Researcher: The only aromatic residue at this site is a phenylalanine, in a loop that runs between a helix and a strand. The target is an anti-anti-sigma regulatory factor from Bacillaceae, and the design is a 92-residue minibinder.

Target sequence: MVPITKGIAILPLIGEVDTERATLLLEETLKKANELKLSHLLFDLSGVMIVDTMVAHQIFKIVDALGLLGVKTILIGIRPEVAQTMIQLGIDFSKITIEANLEQALLGLNLTIDTLG

Starting binder: PPRLLRRLMRENPALGRAVRKFVRHFARNPGRLRVYVQPVEELPEGYAIYNVAMVPELGDGVYLVSARVRIRRAERDELRREIAAFVREAAQ

Co-folded model of the target and the binder:
């Protein structure tokens, strides 16, 4: 997990996310989010090539847990083919904020790369 | 917005929020727009739950907004068309 600015961090998801990795990720993410007093966490999925219902469920479980701590999440870097698969699987994005990339996510938070210094 | 979409946004507040959010984003960052209305659950009396997703491709990733709606199955294709038309027109 990489801090960007006060209250905002990014978490790159690298490689395949299975159940065991998702459990460890959940515990570490909640701990770090509390320590950094995050208001927002950006999940970078650019390294995620394959998504099924299990992986999607695990990611949203983390999102839900962060929401209980008052941490809003934004998913970024979702590949077009991954997005289509997730939609066809019937995954509900109504509670999830998605932006195309880091720049767009920061713009939605009224930040720019220049502002971050 | 068109008459069917306006009614469905009123009946499904989450859809209304999703459409407004997407229009704002799409106007700022136009891309290839895709609108999905995917079945989730069939209900009695010709109703169903659909997942409505609006997706522009922006090069290295996608912007995506979605909402679940309860509509008549007969309204699915018209809703998809009305969202696509409304988003393109409203973003200009």
């Amino acid at each position: 997990m990489v801090p960007i600015t006060k209250g905002i961090a990014i978490l790159p998801l690298i490689g395949e996310v299975d159940t065991e990795r998702a459990t460890l990720l959940l515990e570490e993410t909640l701990k770090k989010a509390n320590e950094l007093k995050l208001s927002h966490l950006l999940f970078d999925l650019s390294g995620v090539m394959i998504v099924d219902t299990m992986v999607a469920h695990q990611i949203f479980k983390i999102v839900d847990a962060l929401g209980l701590l008052g941490v809003k999440t934004i998913l970024i870097g979702i590949r077009p083919e991954v997005a289509q698969t997730m939609i066809q699987l019937g995954i509900d994005f109504s509670k999830i904020t998605i932006e195309a990339n880091l720049e767009q996510a920061l713009l939605g938070l009224n930040l720019t790369i220049d502002t971050l210094g | 917005p068109p008459r069917l979409l306006r009614r469905l946004m009123r009946e499904n507040p989450a859809l209304g929020r999703a459409v407004r959010k997407f229009v704002r984003h799409f106007a700022r960052n136009p891309g290839r727009l895709r609108v999905y209305v995917q079945p989730v659950e069939e209900l009695p009396e010709g109703y169903a739950i659909y997942n409505v997703a609006m997706v522009p491709e922006l090069g290295d990733g996608v912007y995506l907004v979605s909402a679940r709606v309860r509509i008549r199955r007969a309204e699915r294709d018209e809703l998809r068309r009305e969202i696509a038309a409304f988003v393109r027109e409203a973003a200009q």

Modeller: That residue is the target's Phe93. Every structure and change in binding discussed here is computed, and none is measured. The starting binder is the current lead until a mutant beats it.

Researcher: Take serine in place of the binder's Asn29, a loop residue hydrogen-bonded to target Gln104, and phenylalanine in place of Ala67, which has no steady contact. Is binding weaker or stronger?

Modeller: Weaker, the predictions say. The mutant has no reliable docked position. Serine may be too short to reach Gln104, though the bulky phenylalanine could equally be responsible.

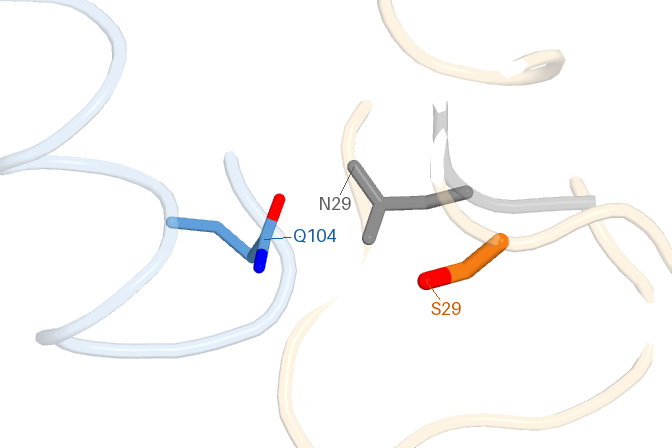
Serine in place of Asn29 near Gln104, overlaid on the lead's pose, with old side chains gray, new ones orange and target residues blue. Only one of the repeated predictions is pictured each time, with dashes for its possible hydrogen bonds; the description keeps to bonds found in a majority of the models.

Researcher: Suppose methionine goes in place of Ala53, which rests on target Ile87, and isoleucine in place of Val62. That valine, in the binder's third strand, pairs backbones with target Ile78 and packs against it and Pro80. An upgrade?

Modeller: No, a predicted downgrade, with the placement uncertain. Both replacements add bulk where the surfaces already meet, so crowding is plausible.

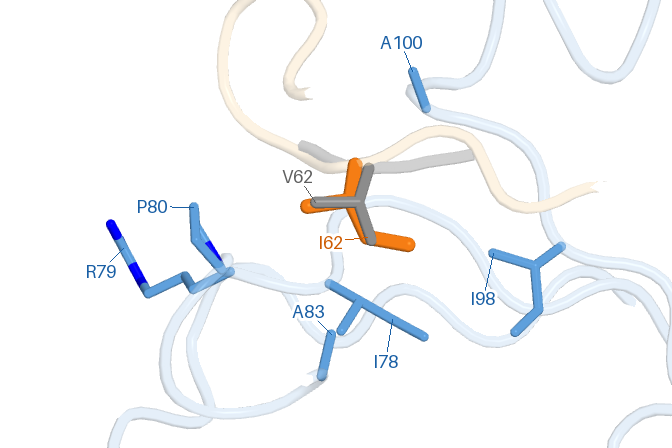
Isoleucine in place of Val62, with target Ile78, Pro80 and Ala83.

Researcher: Binder His25, on the second helix, hydrogen-bonds to target Glu99, while Leu64, in the third strand, touches Ile87, Phe93 and Ile98. With phenylalanine in place of His25 and alanine in place of Leu64, is binding tighter?

Modeller: No, it is predicted to be far weaker, without a dependable pose. Phenylalanine cannot make that hydrogen bond, and alanine probably leaves a hydrophobic patch unfilled.

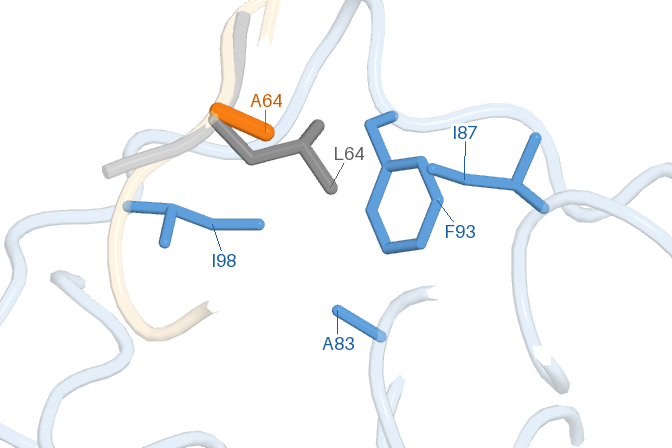
Alanine in place of Leu64, overlaid on the lead's pose beside target Ile87, Phe93 and Ile98.

Researcher: Binder Lys21 has no steady contact, and Tyr63 lies against target Ile98 and Glu99. True or false: arginine in place of Lys21 with aspartate in place of Tyr63 favors binding.

Modeller: False; the pair is expected to disfavor it, and no clear complex emerges. Aspartate gives up the ring's packing surface and brings negative charge near Glu99, either of which could hurt.

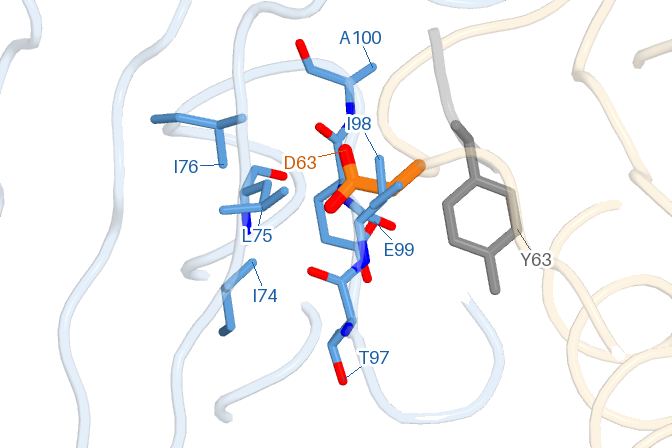
Aspartate in place of Tyr63, overlaid on the lead's pose near target Ile98 and Glu99.

Researcher: Does histidine in place of Asn29, the partner of target Gln104, plus alanine in place of Val62, which covers Ile78 and Pro80, make a weaker binder?

Modeller: Yes, weaker in the modelling, and the docking is doubtful. Alanine can still pair backbones, but it offers less hydrophobic surface and favors strands less than valine. Histidine's share is unknown.

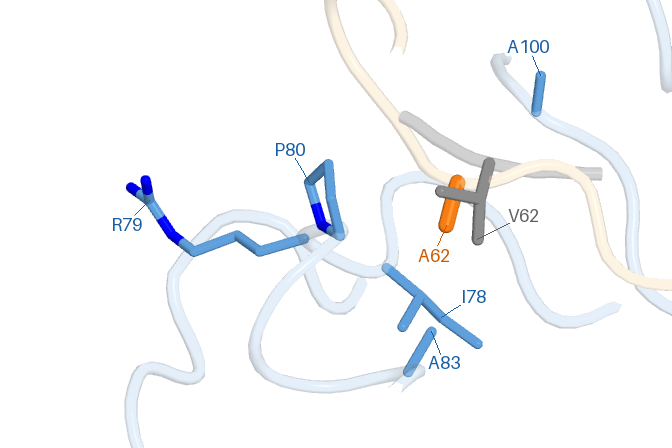
Alanine in place of Val62, with target Ile78 and Pro80.

Researcher: Pair that same alanine in place of Val62 with glutamate in place of Asp60, a binder loop residue hydrogen-bonded to target Asn101. Weaker or stronger?

Modeller: Much weaker, most likely, with no settled pose. The longer acid may miss Asn101, adding to any packing lost at Ile78 and Pro80.

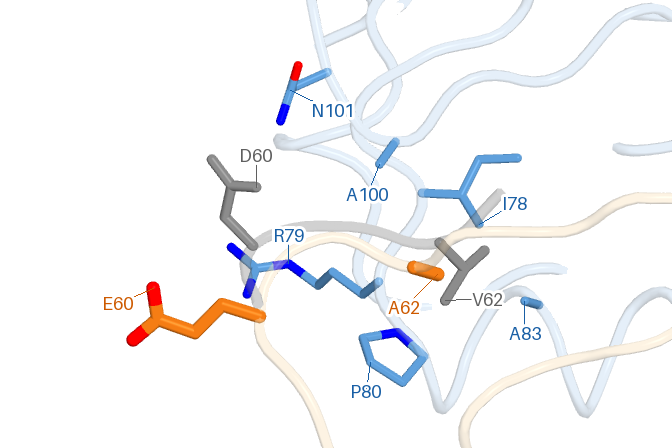
Alanine in place of Val62 and glutamate in place of Asp60, near target Ile78, Pro80 and Asn101.

Researcher: Suppose phenylalanine goes in place of Gly61, which just grazes target Ile78 and Ala100, and glutamate in place of Tyr63, the ring against Ile98 and Glu99. Is that an upgrade?

Modeller: No, a large predicted downgrade, and the binder's position is unresolved. There may be no room for a ring where the backbones approach, and glutamate could repel Glu99.

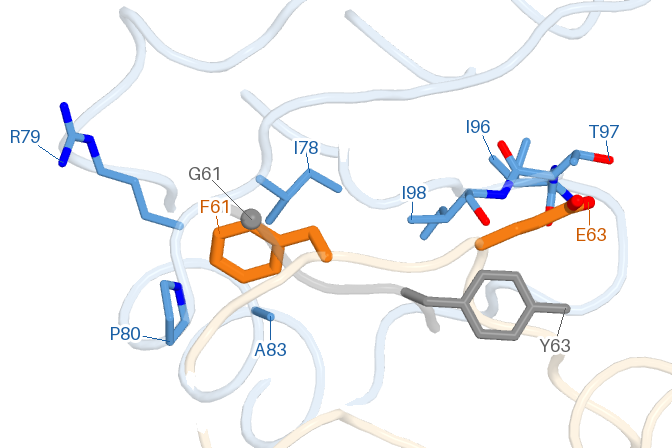
Phenylalanine in place of Gly61 and glutamate in place of Tyr63, overlaid on the lead's pose near target Ile78 and Ile98.

Researcher: Tyr36, in the binder's first strand, packs against target Ile87. Arg68, in the third, forms a salt bridge with Asp92 and hydrogen-bonds to the Gly90 backbone. Does lysine in place of Tyr36 with glutamate in place of Arg68 bind more tightly?

Modeller: No, computed binding is far weaker, and no pose is trustworthy. Glutamate would face Asp92 with a like charge and cannot donate that hydrogen bond, while lysine probably covers Ile87 poorly.

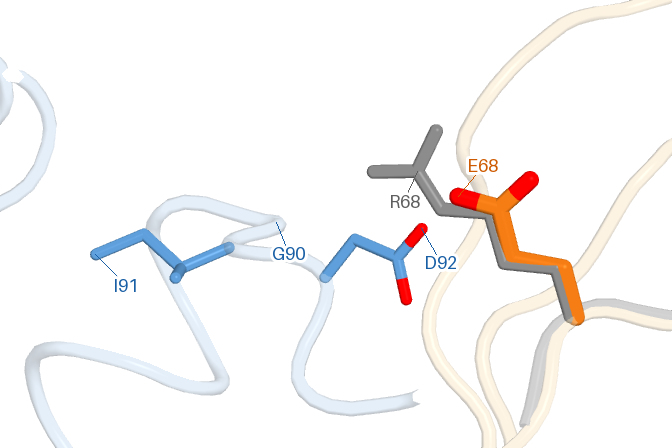
Glutamate in place of Arg68, overlaid on the lead's pose beside target Gly90 and Asp92.

Researcher: Binder Pro13, in the second helix, and Pro30, in a loop, have no steady target contact. True or false: arginine in place of each favors binding.

Modeller: True, as predicted, and this mutant becomes the current lead, carrying both arginines forward. Neither holds a target contact, and binder Asn51 loses its hydrogen bond to the Ile91 backbone, so contacts don't explain the gain. Removing the prolines may let the binder's backbone adjust.

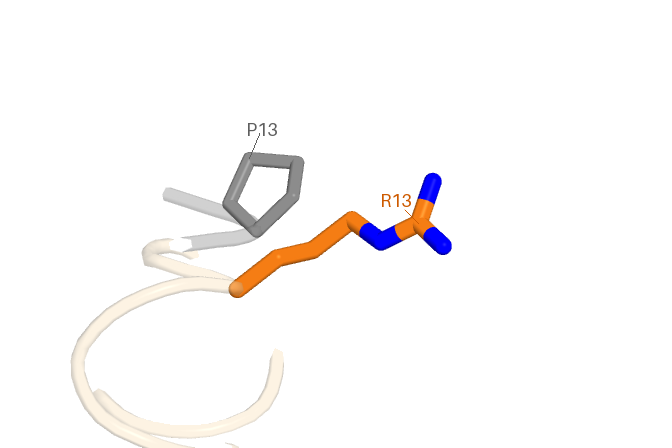
Arginine in place of Pro13, with no target residue near enough to draw.

Researcher: In this lead, Asp60 only brushes target Ile78, Arg79 and Pro80, and Leu64 still meets Ile87, Phe93 and Ile98. Does glutamate in place of Asp60 with proline in place of Leu64 weaken binding?

Modeller: Yes, the prediction is far weaker, with no convincing complex. Proline lacks a backbone NH and tends to break strands, so it could both distort the sheet and vacate the hydrophobic patch.

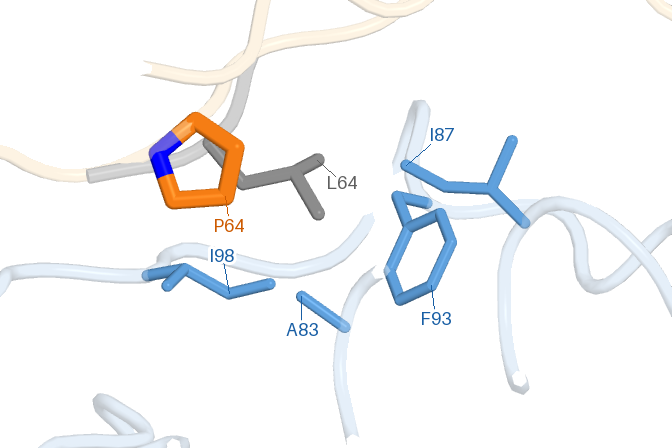
Proline in place of Leu64, overlaid on the lead's pose beside target Ile87, Phe93 and Ile98.

Researcher: Binder Tyr36 now touches target Gln84 and Ile87, and its strand neighbor Gln38 touches Ile87. With phenylalanine in place of Tyr36 and alanine in place of Gln38, weaker or stronger?

Modeller: Weaker, by the computation. Both keep their partners, and Asn51 regains its bond to Ile91, so the contacts give no clear reason. The missing hydroxyl or the smaller side chain at 38 might fit this partly polar helix less well.

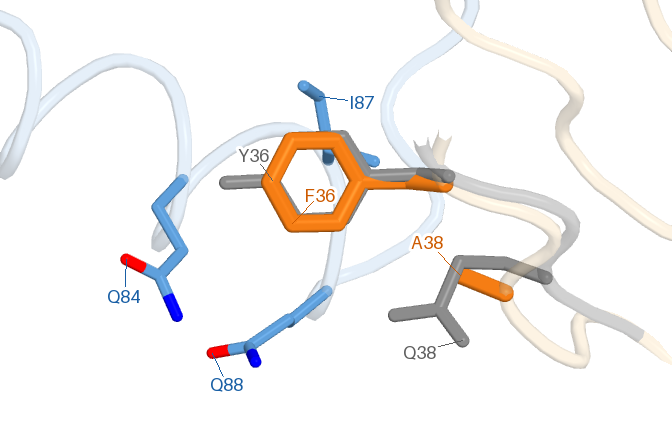
Phenylalanine in place of Tyr36 and alanine in place of Gln38, with target Gln84, Ile87 and Gln88.

Researcher: Suppose those same Ile87 contacts change differently: glutamate in place of Tyr36 and tyrosine in place of Gln38. An upgrade?

Modeller: No, a large expected downgrade, with the docking uncertain. Charge beside hydrophobic Ile87 is probably costly, and a ring farther along the strand may not substitute for the one removed.

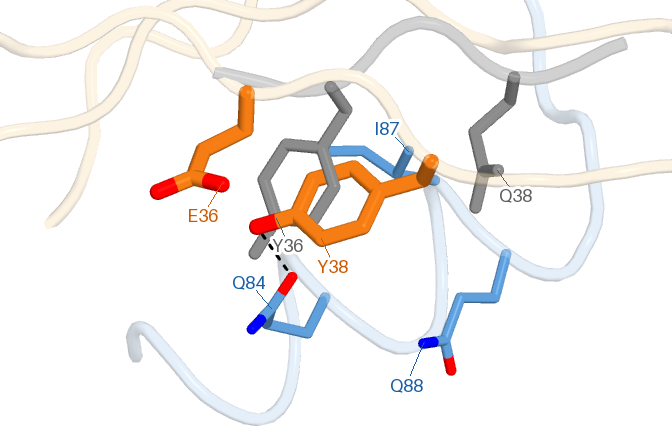
Tyrosine in place of Gln38 and glutamate in place of Tyr36, with target Gln84, Ile87 and Gln88.

Researcher: Consider histidine in place of Tyr36, on target Gln84 and Ile87, with phenylalanine in place of Tyr63, now on Glu99. Does that bind more tightly?

Modeller: No, modelled binding is weaker. Phe63 stays against Glu99, but His36 keeps Ile87 and loses Gln84, perhaps because its ring is smaller. Binder Asn51 and Ser66 gain hydrogen bonds to the backbones of Ile91 and Phe93 respectively, without tipping the balance.

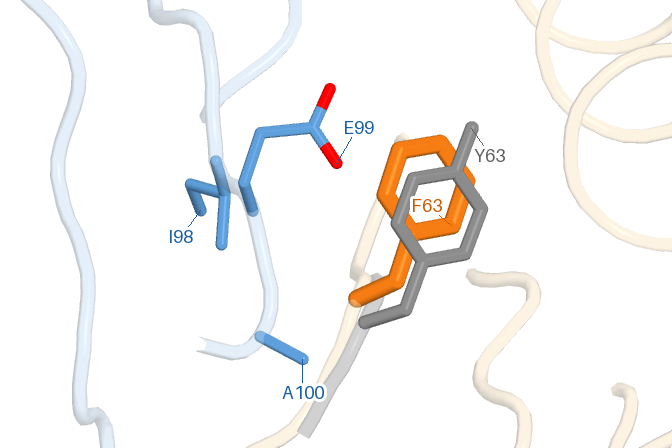
Phenylalanine in place of Tyr63, with target Ile98, Glu99 and Ala100.

Researcher: True or false: binding is favored by tryptophan in place of Tyr36, against target Gln84 and Ile87, with phenylalanine in place of Leu64, against Ile87, Phe93 and Ile98.

Modeller: False; the predictions disfavor it. Trp36 additionally reaches Gln88, Phe64 adds Ile78 and Ala83, Asn51 touches Gly90, and the Asn51 and Ser66 hydrogen bonds reappear. However, binder Glu57 leaves Pro80 and Leu58 leaves Ala100. The larger rings may be levering that end of the sheet away.

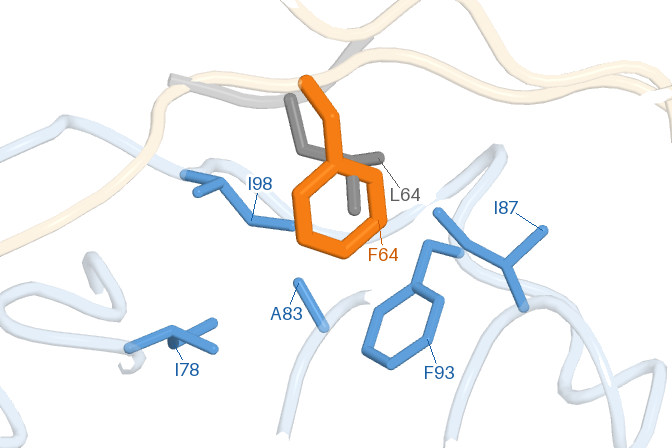
Phenylalanine in place of Leu64, among target Ile78, Ala83, Ile87, Phe93 and Ile98.

Researcher: Glu57, in the binder's second strand, rests on target Pro80, and Arg68 touches Asp92 and bonds to the Gly90 backbone. Does aspartate in place of Glu57 with histidine in place of Arg68 make a weaker binder?

Modeller: Yes, far weaker in prediction, and no pose stands out. Both side chains shorten and may fall short of their partners. Histidine is also mostly uncharged, offering Asp92 little attraction.

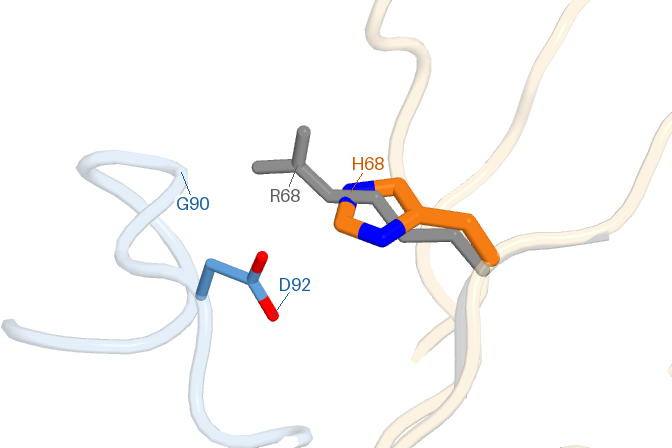
Histidine in place of Arg68, overlaid on the lead's pose near target Gly90 and Asp92.

Researcher: Take alanine in place of Gly61, which skims target Ile78 and Ala100, and leucine in place of Val62, on Ile78 and Pro80. Weaker or stronger?

Modeller: Much weaker, most likely, with an unreliable placement. Even modest extra bulk may hold the paired backbones apart, though either replacement could be the cause.

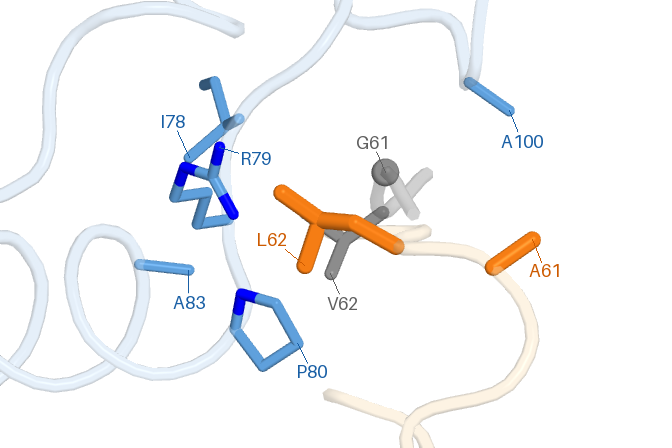
Leucine in place of Val62 and alanine in place of Gly61, near target Ile78, Pro80 and Ala100.

Researcher: Suppose methionine goes in place of Val62, the partner of target Ile78, and lysine in place of Tyr63, beside Glu99. An upgrade?

Modeller: No, a large computed downgrade, with no credible pose. Lysine could attract Glu99, so charge repulsion alone is unlikely to explain the losses at 63. Two flexible side chains may simply fit worse than a compact valine and a ring.

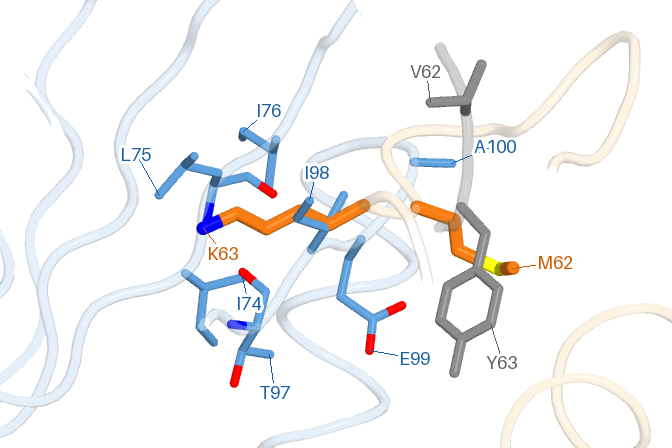
Methionine in place of Val62 and lysine in place of Tyr63, overlaid on the lead's pose near target Ile98 and Glu99.

Researcher: Binder Val40, in the first strand, and Pro56, in the second, have no steady target contact. With isoleucine in place of Val40 and histidine in place of Pro56, is binding tighter?

Modeller: Yes, it is predicted to be far tighter, making this the current lead. Ile40 reaches target Gly90, while His56 has no lasting contact. Elsewhere, binder His25 and Asn29 gain hydrogen bonds to Gln104, and Val62 adds packing on Ala83. Isoleucine's extra carbon may fill a gap, and losing proline may relax the strand, but neither can be credited alone.

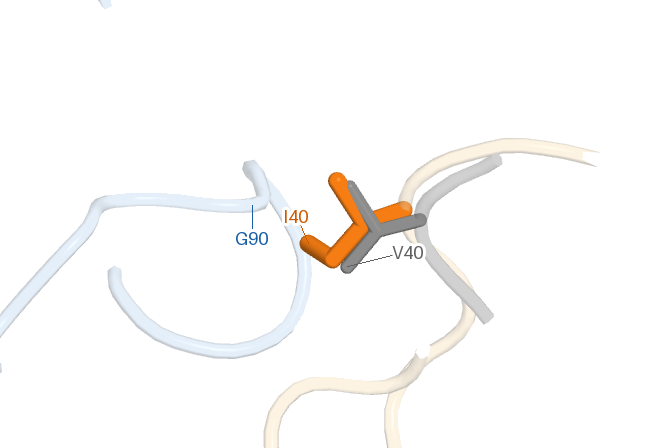
Isoleucine in place of Val40, beside target Gly90.

Researcher: Which design is best overall?

Modeller: That one, with Arg13, Arg30, Ile40 and His56. It is predicted to bind far better than the start, and its modelled interface is confident.

Final binder: PPRLLRRLMRENRALGRAVRKFVRHFARNRGRLRVYVQPIEELPEGYAIYNVAMVHELGDGVYLVSARVRIRRAERDELRREIAAFVREAAQ

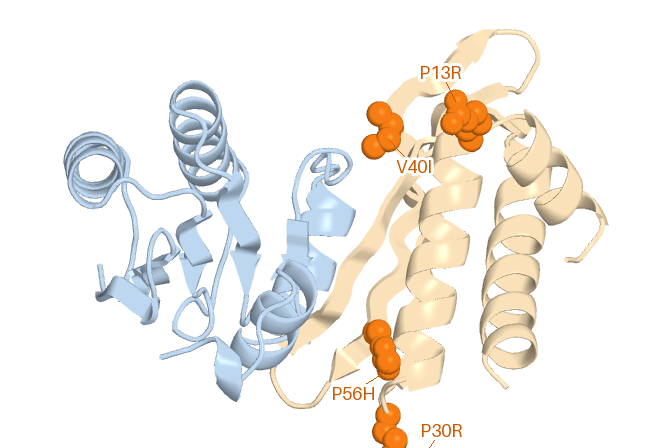
The whole final complex, target pale blue and binder pale orange, with side chains that differ from the start as orange spheres.

Researcher: So what does this target want from a binder?

Modeller: The predictions favor a sheet that pairs backbones with target Ile78 and Ala100 through compact binder Val62, preceded by glycine. They favor a medium hydrophobic side chain, Leu64, against target Ile87, Phe93 and Ile98, with binder Tyr36, Gln38 and small Ala53 also covering Ile87, and Tyr63 lying on Glu99.

Around that center, they favor binder His25 and Asn29 as hydrogen-bond partners for target Gln104, Glu57 on Pro80, Leu58 on Ala100, Ile40 on Gly90, and long, positive Arg68 beside Asp92.

They disfavor charge at binder positions 36 and 63, resizing 62 or 64, proline at 64, and shortening or reversing the charge of 68. Replacements always come in pairs here, so each preference is an inference. The predicted gains come from positions that had no steady contact, including swapping out prolines, with the central residues left intact.